# Designing a nanobody against a Pseudomonadota DNA-binding protein

The target is a DNA-binding protein from Pseudomonadota: MSAKKDDSLDLCSIKTFAEMSGVSVEEAINWADSGAIPSMKLADFRMVNLARLRDDLLKGKTEFQPGDYSHV

The starting nanobody, numbered sequentially along its chain: EVQLVESGGGLVQPGGSLTLSCAASGFTVSKNFMAWYRQAPGKKRELVAGIFTTGSTLYMDSVKGRFTISRDNAKNSVYLQMNSLRAEDTAVYYCATIGFGGRGSRSGSISALWGQGTLVTVSS

Modelled complex:
Amino acid sequence: MSAKKDDSLDLCSIKTFAEMSGVSVEEAINWADSGAIPSMKLADFRMVNLARLRDDLLKGKTEFQPGDYSHV
Amino acid sequence: EVQLVESGGGLVQPGGSLTLSCAASGFTVSKNFMAWYRQAPGKKRELVAGIFTTGSTLYMDSVKGRFTISRDNAKNSVYLQMNSLRAEDTAVYYCATIGFGGRGSRSGSISALWGQGTLVTVSS
Repeated sequence: MSAKKDDSLDLCSIKTFAEMSGVSVEEAINWADSGAIPSMKLADFRMVNLARLRDDLLKGKTEFQPGDYSHV
Repeated sequence: EVQLVESGGGLVQPGGSLTLSCAASGFTVSKNFMAWYRQAPGKKRELVAGIFTTGSTLYMDSVKGRFTISRDNAKNSVYLQMNSLRAEDTAVYYCATIGFGGRGSRSGSISALWGQGTLVTVSS
């Protein structure tokens, strides 16, 4: 892993993801629900899987389609 | 009418340095995920570096410690400082944003917006 000095998040709330990405919370919810971004339920909360997202970005993913992440 | 315009590419010797620039129009750089990608002939396009709205950065392993992504919010621009260049860094470099500042949720798809690219050649 390359994040030696940062406390890189592996998971974040939908709200935090929206802030980090510059999208509205409504857009982020719809992307998570459709599977266009990697998300999972943790207890009663839906979280964005930032570790998975960063890894896919580093592998060259440039398009995110509904269903790309259609599960936990 | 969203545009990204890269500049700063050129021919450089191994070990040399270049700074790439990307001027954005039609959207605000500081409110979007911005990235540099590169594509060498016959190879897949790969992420080089990215910067989130928070300023948090990511880099591919092979450029970590040599390349630095940054932005100037007043100039609505993103930069890639490339040091200790190697022959394998030869590629067309593209500035990109991956749809995060974009469209309403109805379509569900997220796609990259690209500049035209700037060629970096590191001759060994």

All structures and binding outcomes here are computed predictions, not measurements.

## L58F/G108E

The starting nanobody is our template, the best design so far, and it has no reliable placement on the target. How does L58F/G108E, in its CDR2 and CDR3 loops, look for binding? Unremarkable, with predicted binding about the same. The added ring and negative charge leave the complex unresolved.

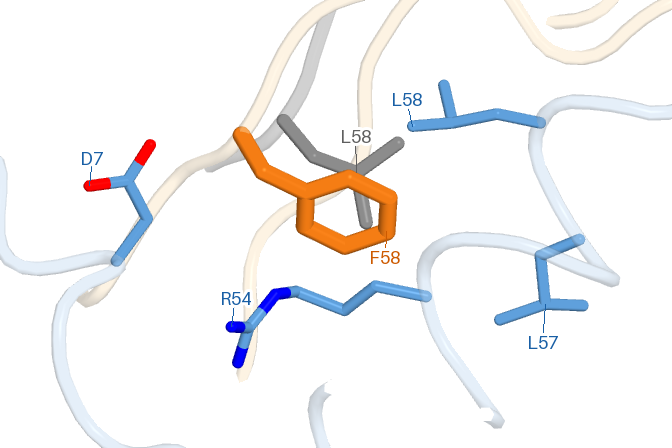
Binder L58F near target D7, R54, L57 and L58, with the old side chain gray, the new one orange and target residues blue. Here and below, any dashes link polar atoms that lie close in one sampled model; the description keeps to bonds found in a majority of the models.

## G102F/G104L/S105T

Is complex formation favored or disfavored by G102F/G104L/S105T, which makes CDR3 bulkier and more hydrophobic? Neither, in the prediction. Replacing glycines generally restricts a loop, but this candidate still has no settled position.

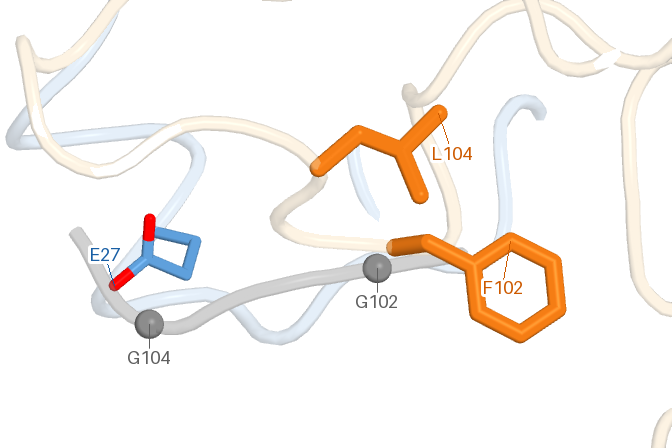
Binder G102F and G104L, with target E27.

## G101Y

How does G101Y, which gives CDR3 a large aromatic side chain, stack up against the template? Roughly level in predicted binding. The model is too uncertain to assign the tyrosine a partner.

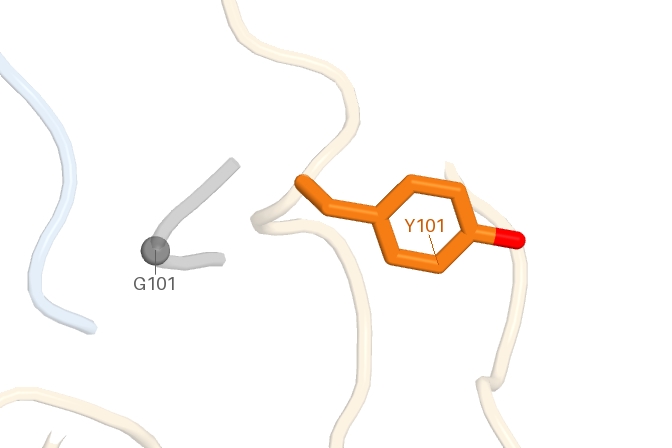
Binder G101Y, with the old binder overlaid on the new pose and no target residue close enough to draw.

## I98Y/S109F

Consider I98Y/S109F, which adds two rings to CDR3. Does it raise, lower or preserve binding? It is predicted to preserve it, at a level that still yields no dependable complex.

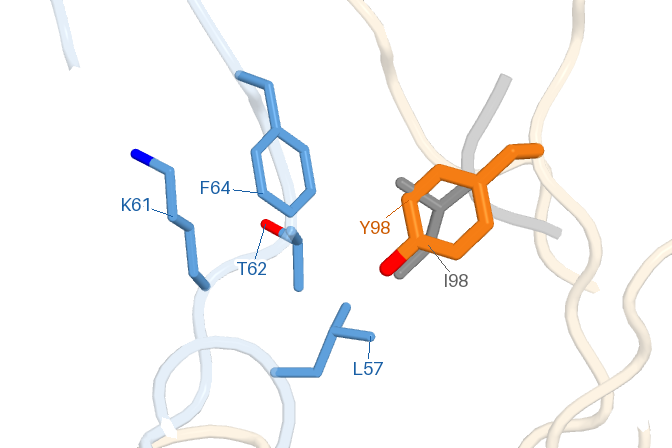
Binder I98Y, with target L57, K61, T62 and F64.

## S111T

How does S111T look for binding? Unremarkable: the prediction hardly moves. This CDR3 substitution keeps a hydroxyl and adds a methyl group, and the docking remains uncertain.

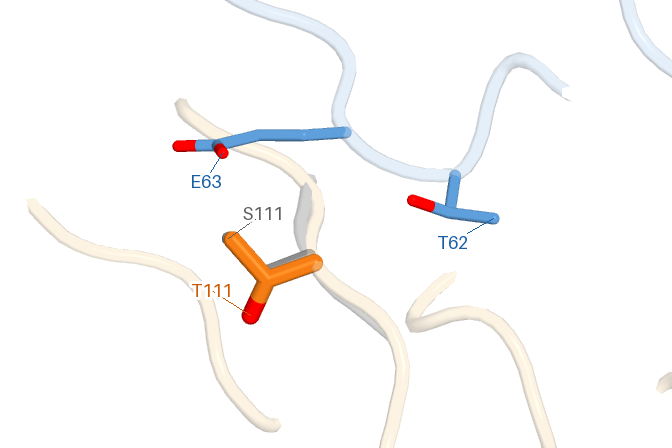
Binder S111T, with target T62 and E63.

## T53L/Y59F/S111T

Is complex formation favored by T53L/Y59F/S111T, which pairs that same substitution with the removal of two CDR2 hydroxyls? It is essentially unaffected in the model, and no trustworthy contacts emerge.

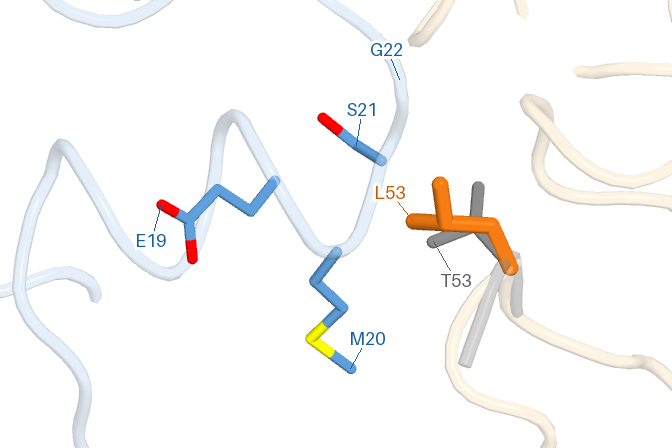
Binder T53L, with target E19, M20, S21 and G22.

## S105D/S109A/I110W

How does S105D/S109A/I110W compare with the template? About even on predicted binding. CDR3 gains an acid and a broad ring and loses another hydroxyl, without finding a definite site.

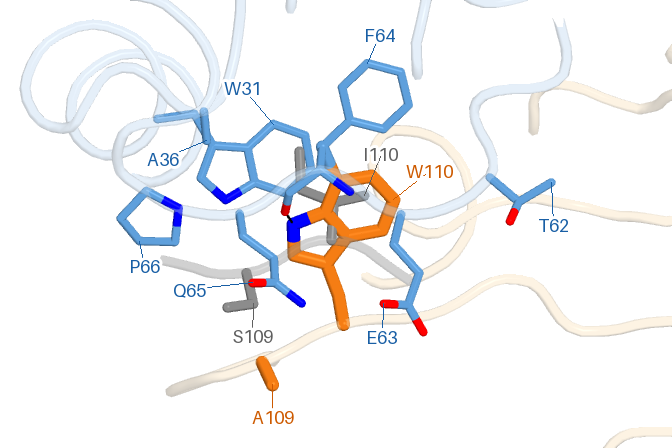
Binder I110W and S109A, with target W31, A36 and T62 through P66.

## T53Y/S105Y

Consider T53Y/S105Y, which puts one tyrosine in CDR2 and another in CDR3. Does binding rise, fall or hold? It is expected to hold. Tyrosine is common in antibody interfaces, but these two produce no clear binding mode.

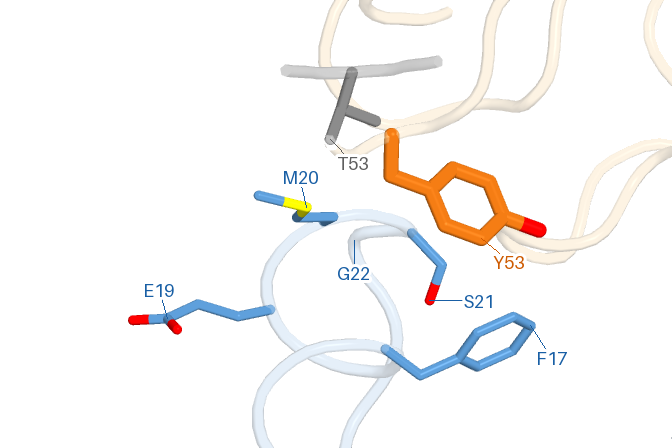
Binder T53Y, with target F17 and E19 through G22.

## K31Q

How does K31Q, which removes a positive charge from CDR1, look for binding? Much the same, by prediction. Its placement is unreliable too, so the starting sequence remains the template.

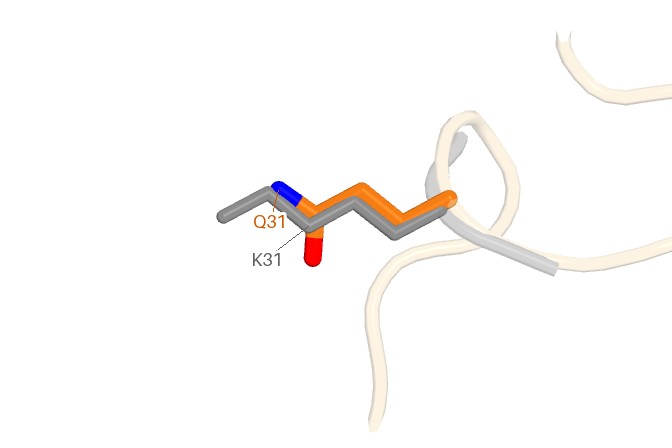
Binder K31Q, with no target residue near enough to show.

## F52W

Binder F52, in CDR2, has no contacts we can trust. Is complex formation favored or disfavored by F52W? Strongly favored, according to the prediction, and this candidate becomes the template.

The nanobody now takes up a defined position, with W52 resting against target M20, S21 and L57, all in helices. Tryptophan's double ring is broader than phenylalanine's single one, so it plausibly spans the space between the methionine and leucine well enough to anchor the complex. As the only substitution, it can take the credit.

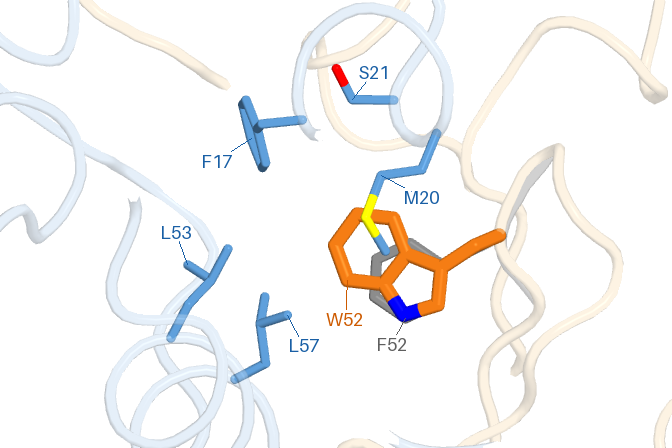
Binder F52W, with target F17, M20, S21, L53 and L57.

## W52F/T53S/G104L

In the new template, binder W52 lies against target M20, S21 and L57. Binder T53 hydrogen-bonds to the backbone of target E19 and M20 and touches M20 and S21, while binder G104 has no consistent partner. How does W52F/T53S/G104L stack up? Far behind the template in predicted binding.

The defined placement is lost. Undoing the tryptophan is the likeliest cause, since no candidate with F52 has docked convincingly, though the other two substitutions may contribute.

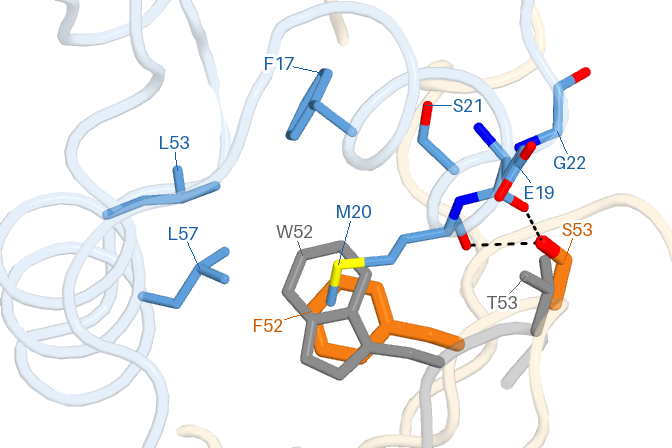
Binder T53S and W52F, with target F17, E19 through G22, L53 and L57.

## G102P/S105K/I110G

Consider G102P/S105K/I110G, all in CDR3. Binder G102 and S105 make no lasting target contact, whereas I110 sits against target W31 and F64 and shares a backbone hydrogen bond with F64. Does this raise, lower or preserve binding? It raises predicted binding, and all three substitutions enter the template.

The nanobody shifts on the target. Its P102 meets target P66, its G110 only grazes target E63, and its K105 has no regular partner. Elsewhere, binder F100 gains contact with target W31, while binder W52 loses target S21. Proline restricts a backbone and glycine frees it, so together they may reshape the loop and let F100 reach the ring that I110 has left. No single substitution can be credited.

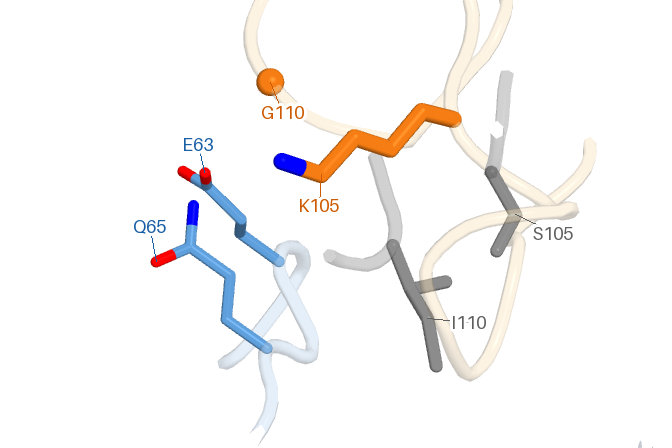
Binder I110G and S105K, with target E63 and Q65 and the old binder overlaid on the new pose.

## T54W/G101Y

Binder T54 rests on target M20, and binder G101 just brushes target W31, A36 and F64. How does T54W/G101Y look for binding? Poor: predicted binding deteriorates sharply, and the template stays.

Both rings find partners. Binder W54 contacts target L9, T16 and M20, and binder Y101 contacts target V23 and W31. A few contacts also appear elsewhere, but binder F33, W52 and P102 lose target L57, F17 and P66, respectively. The added bulk may pry the nanobody out of a better fit, a reminder that new contacts can cost existing ones.

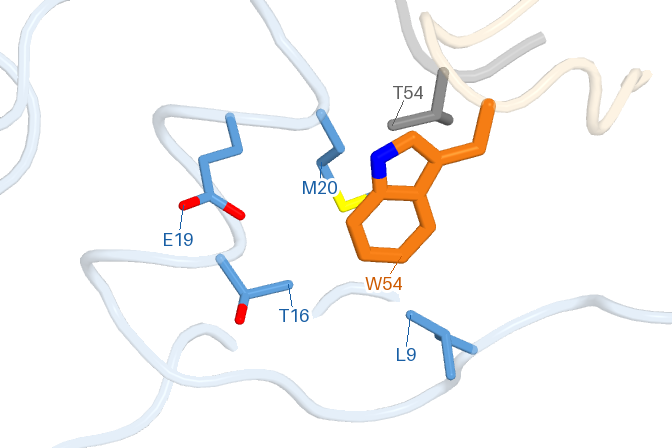
Binder T54W, with target L9, T16, E19 and M20.

## I98N/S111T

In CDR3, I98 leans on target F64, and S111 lightly touches target T62, E63 and F64. Is complex formation favored or disfavored by I98N/S111T? Heavily disfavored in the model, so neither substitution is kept.

Binder N98 only skims target V23, and T111 only skims target T62. Binder W52 again loses target F17 and picks up S21. A polar amide is a poor replacement for isoleucine beside a phenyl ring, which makes I98N the main suspect. The earlier neutral result for S111T does not clear it, however, because that template had no defined interface to disturb.

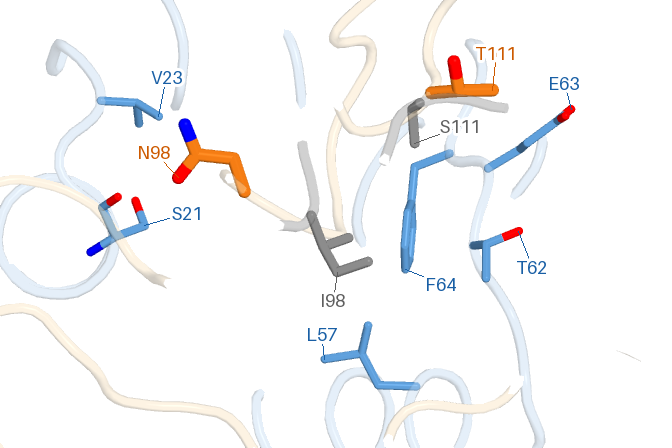
Binder I98N and S111T, with target S21, V23, L57 and T62 through F64.

## T53R/S56T/F100M

Binder F100 nestles among target F17, S21, W31, L53, L57 and F64. Binder T53 hydrogen-bonds to the backbone of target E19 and M20, and binder S56 scarcely reaches target S8. How does T53R/S56T/F100M stack up against the template? Far behind on computed binding, and it is dropped.

Binder R53 keeps most of the threonine's interactions, and T56 meets target D7. Binder M100, however, retains only target W31 and L57. A flexible methionine probably cannot fill this aromatic-rich pocket as a flat ring does, although the two CDR2 substitutions could share the blame.

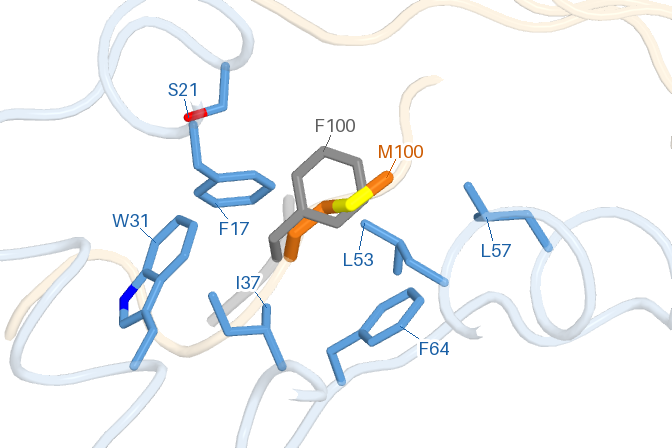
Binder F100M, with target F17, S21, W31, I37, L53, L57 and F64.

## K31R/T53A

Consider K31R/T53A. Binder K31 makes glancing contact with target S21 and G22, while binder T53 touches target M20 and S21 and offers its hydroxyl to the backbone of E19 and M20. Does the pair raise, lower or preserve binding? It is predicted to raise it, and the candidate becomes the template.

R31 makes the same faint contacts as the lysine. A53 gives up the side-chain hydrogen bonds but still touches target M20 and keeps a backbone-to-backbone bond with it. Binder T54 now meets target E19, and binder S111 hydrogen-bonds to target E63. The smaller alanine may let the loops settle more comfortably, though its effect cannot be separated from the arginine's.

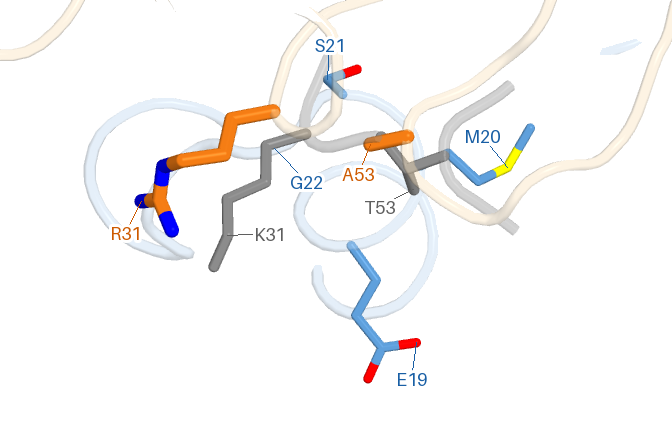
Binder T53A and K31R, with target E19, M20, S21 and G22.

## W52L

Binder W52 now fits against target F17, M20 and L57. How does W52L look for binding? Poor: predicted binding falls steeply, and the template keeps its tryptophan.

With leucine, the nanobody no longer has a reliable placement. Both leucine and phenylalanine are hydrophobic and both fall short here, which suggests that the site needs tryptophan's size and shape as well as a nonpolar surface.

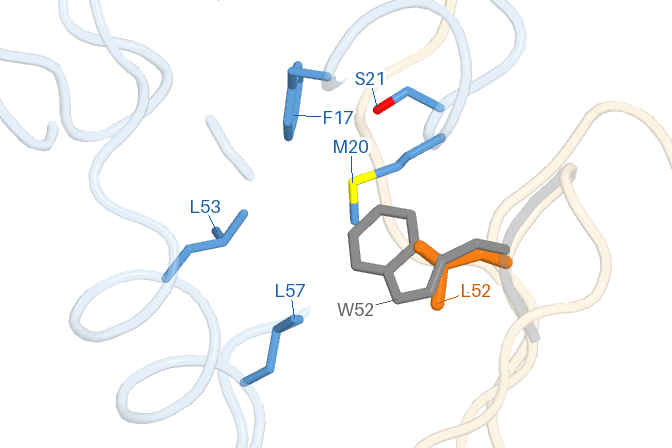
Binder W52L, with target F17, M20, S21, L53 and L57.

## F100V/G104N

Binder F100 is now surrounded by target F17, W31, I37, L53 and F64, and the backbone of binder G104 hydrogen-bonds to target E27. Is complex formation favored or disfavored by F100V/G104N? Strongly disfavored, by prediction, so the template stands.

V100 keeps target F17, L53 and F64 but misses W31 and I37, and N104 finds no stable partner. Binder W52 also loses target F17, and binder S111 loses its bond to target E63. Valine is probably too short for the pocket, while asparagine may disturb a loop shape that glycine allows. Either or both could explain the drop.

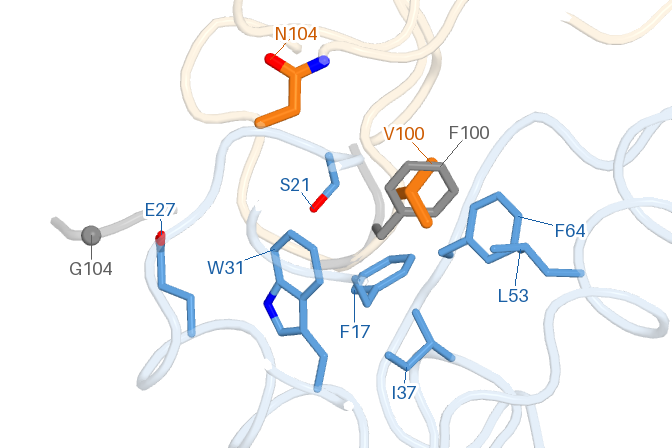
Binder F100V and G104N, with target F17, S21, E27, W31, I37, L53 and F64.

## The final design

The best design overall carries K31R/F52W/T53A/G102P/S105K/I110G. Its interface is modeled with confidence, and it is predicted to bind far better than the starting nanobody.

Its sequence: EVQLVESGGGLVQPGGSLTLSCAASGFTVSRNFMAWYRQAPGKKRELVAGIWATGSTLYMDSVKGRFTISRDNAKNSVYLQMNSLRAEDTAVYYCATIGFGPRGKRSGSGSALWGQGTLVTVSS

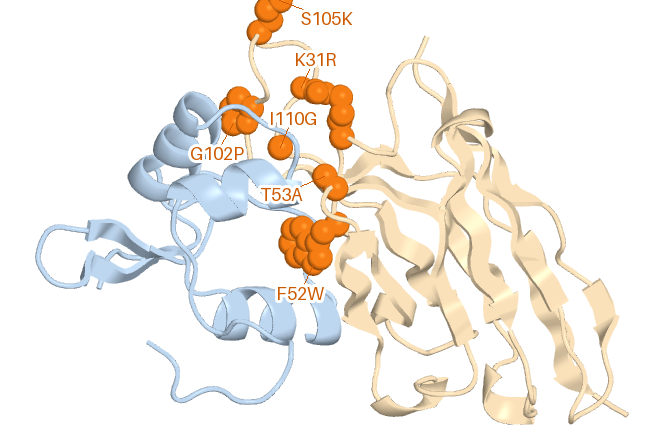
The final complex, with the target pale blue, the binder pale orange and side chains that differ from the start as orange spheres.

## What this target wants from a binder

The predictions favor two aromatic anchors. The clearest is tryptophan at binder position 52, against target F17, M20 and L57. The other is phenylalanine at 100, among target F17, W31, I37, L53 and F64, supported by a hydrophobic I98 against target T62 and F64. Evidence for 98 and 100 is less direct, since each changes only alongside other positions.

Around these, the model adds further packing: binder F33 and framework L47 meet target L57, binder L58 meets target R54 and L58, and framework Y37 and W114 meet target T62. Most of the hydrogen bonds use the binder's backbone, from A53, P102 and G104 to target M20, W31 and E27, respectively, while binder S111 bonds to target E63. A small side chain appears sufficient at 53, with R31 alongside, and P102, K105 and G110 are favored as a set.

The predictions argue against shrinking either anchor, and against the combinations that put a polar asparagine at 98 or large rings at 54 and 101. They favor a binder that fills the target's hydrophobic site and leaves its anchors room to sit there.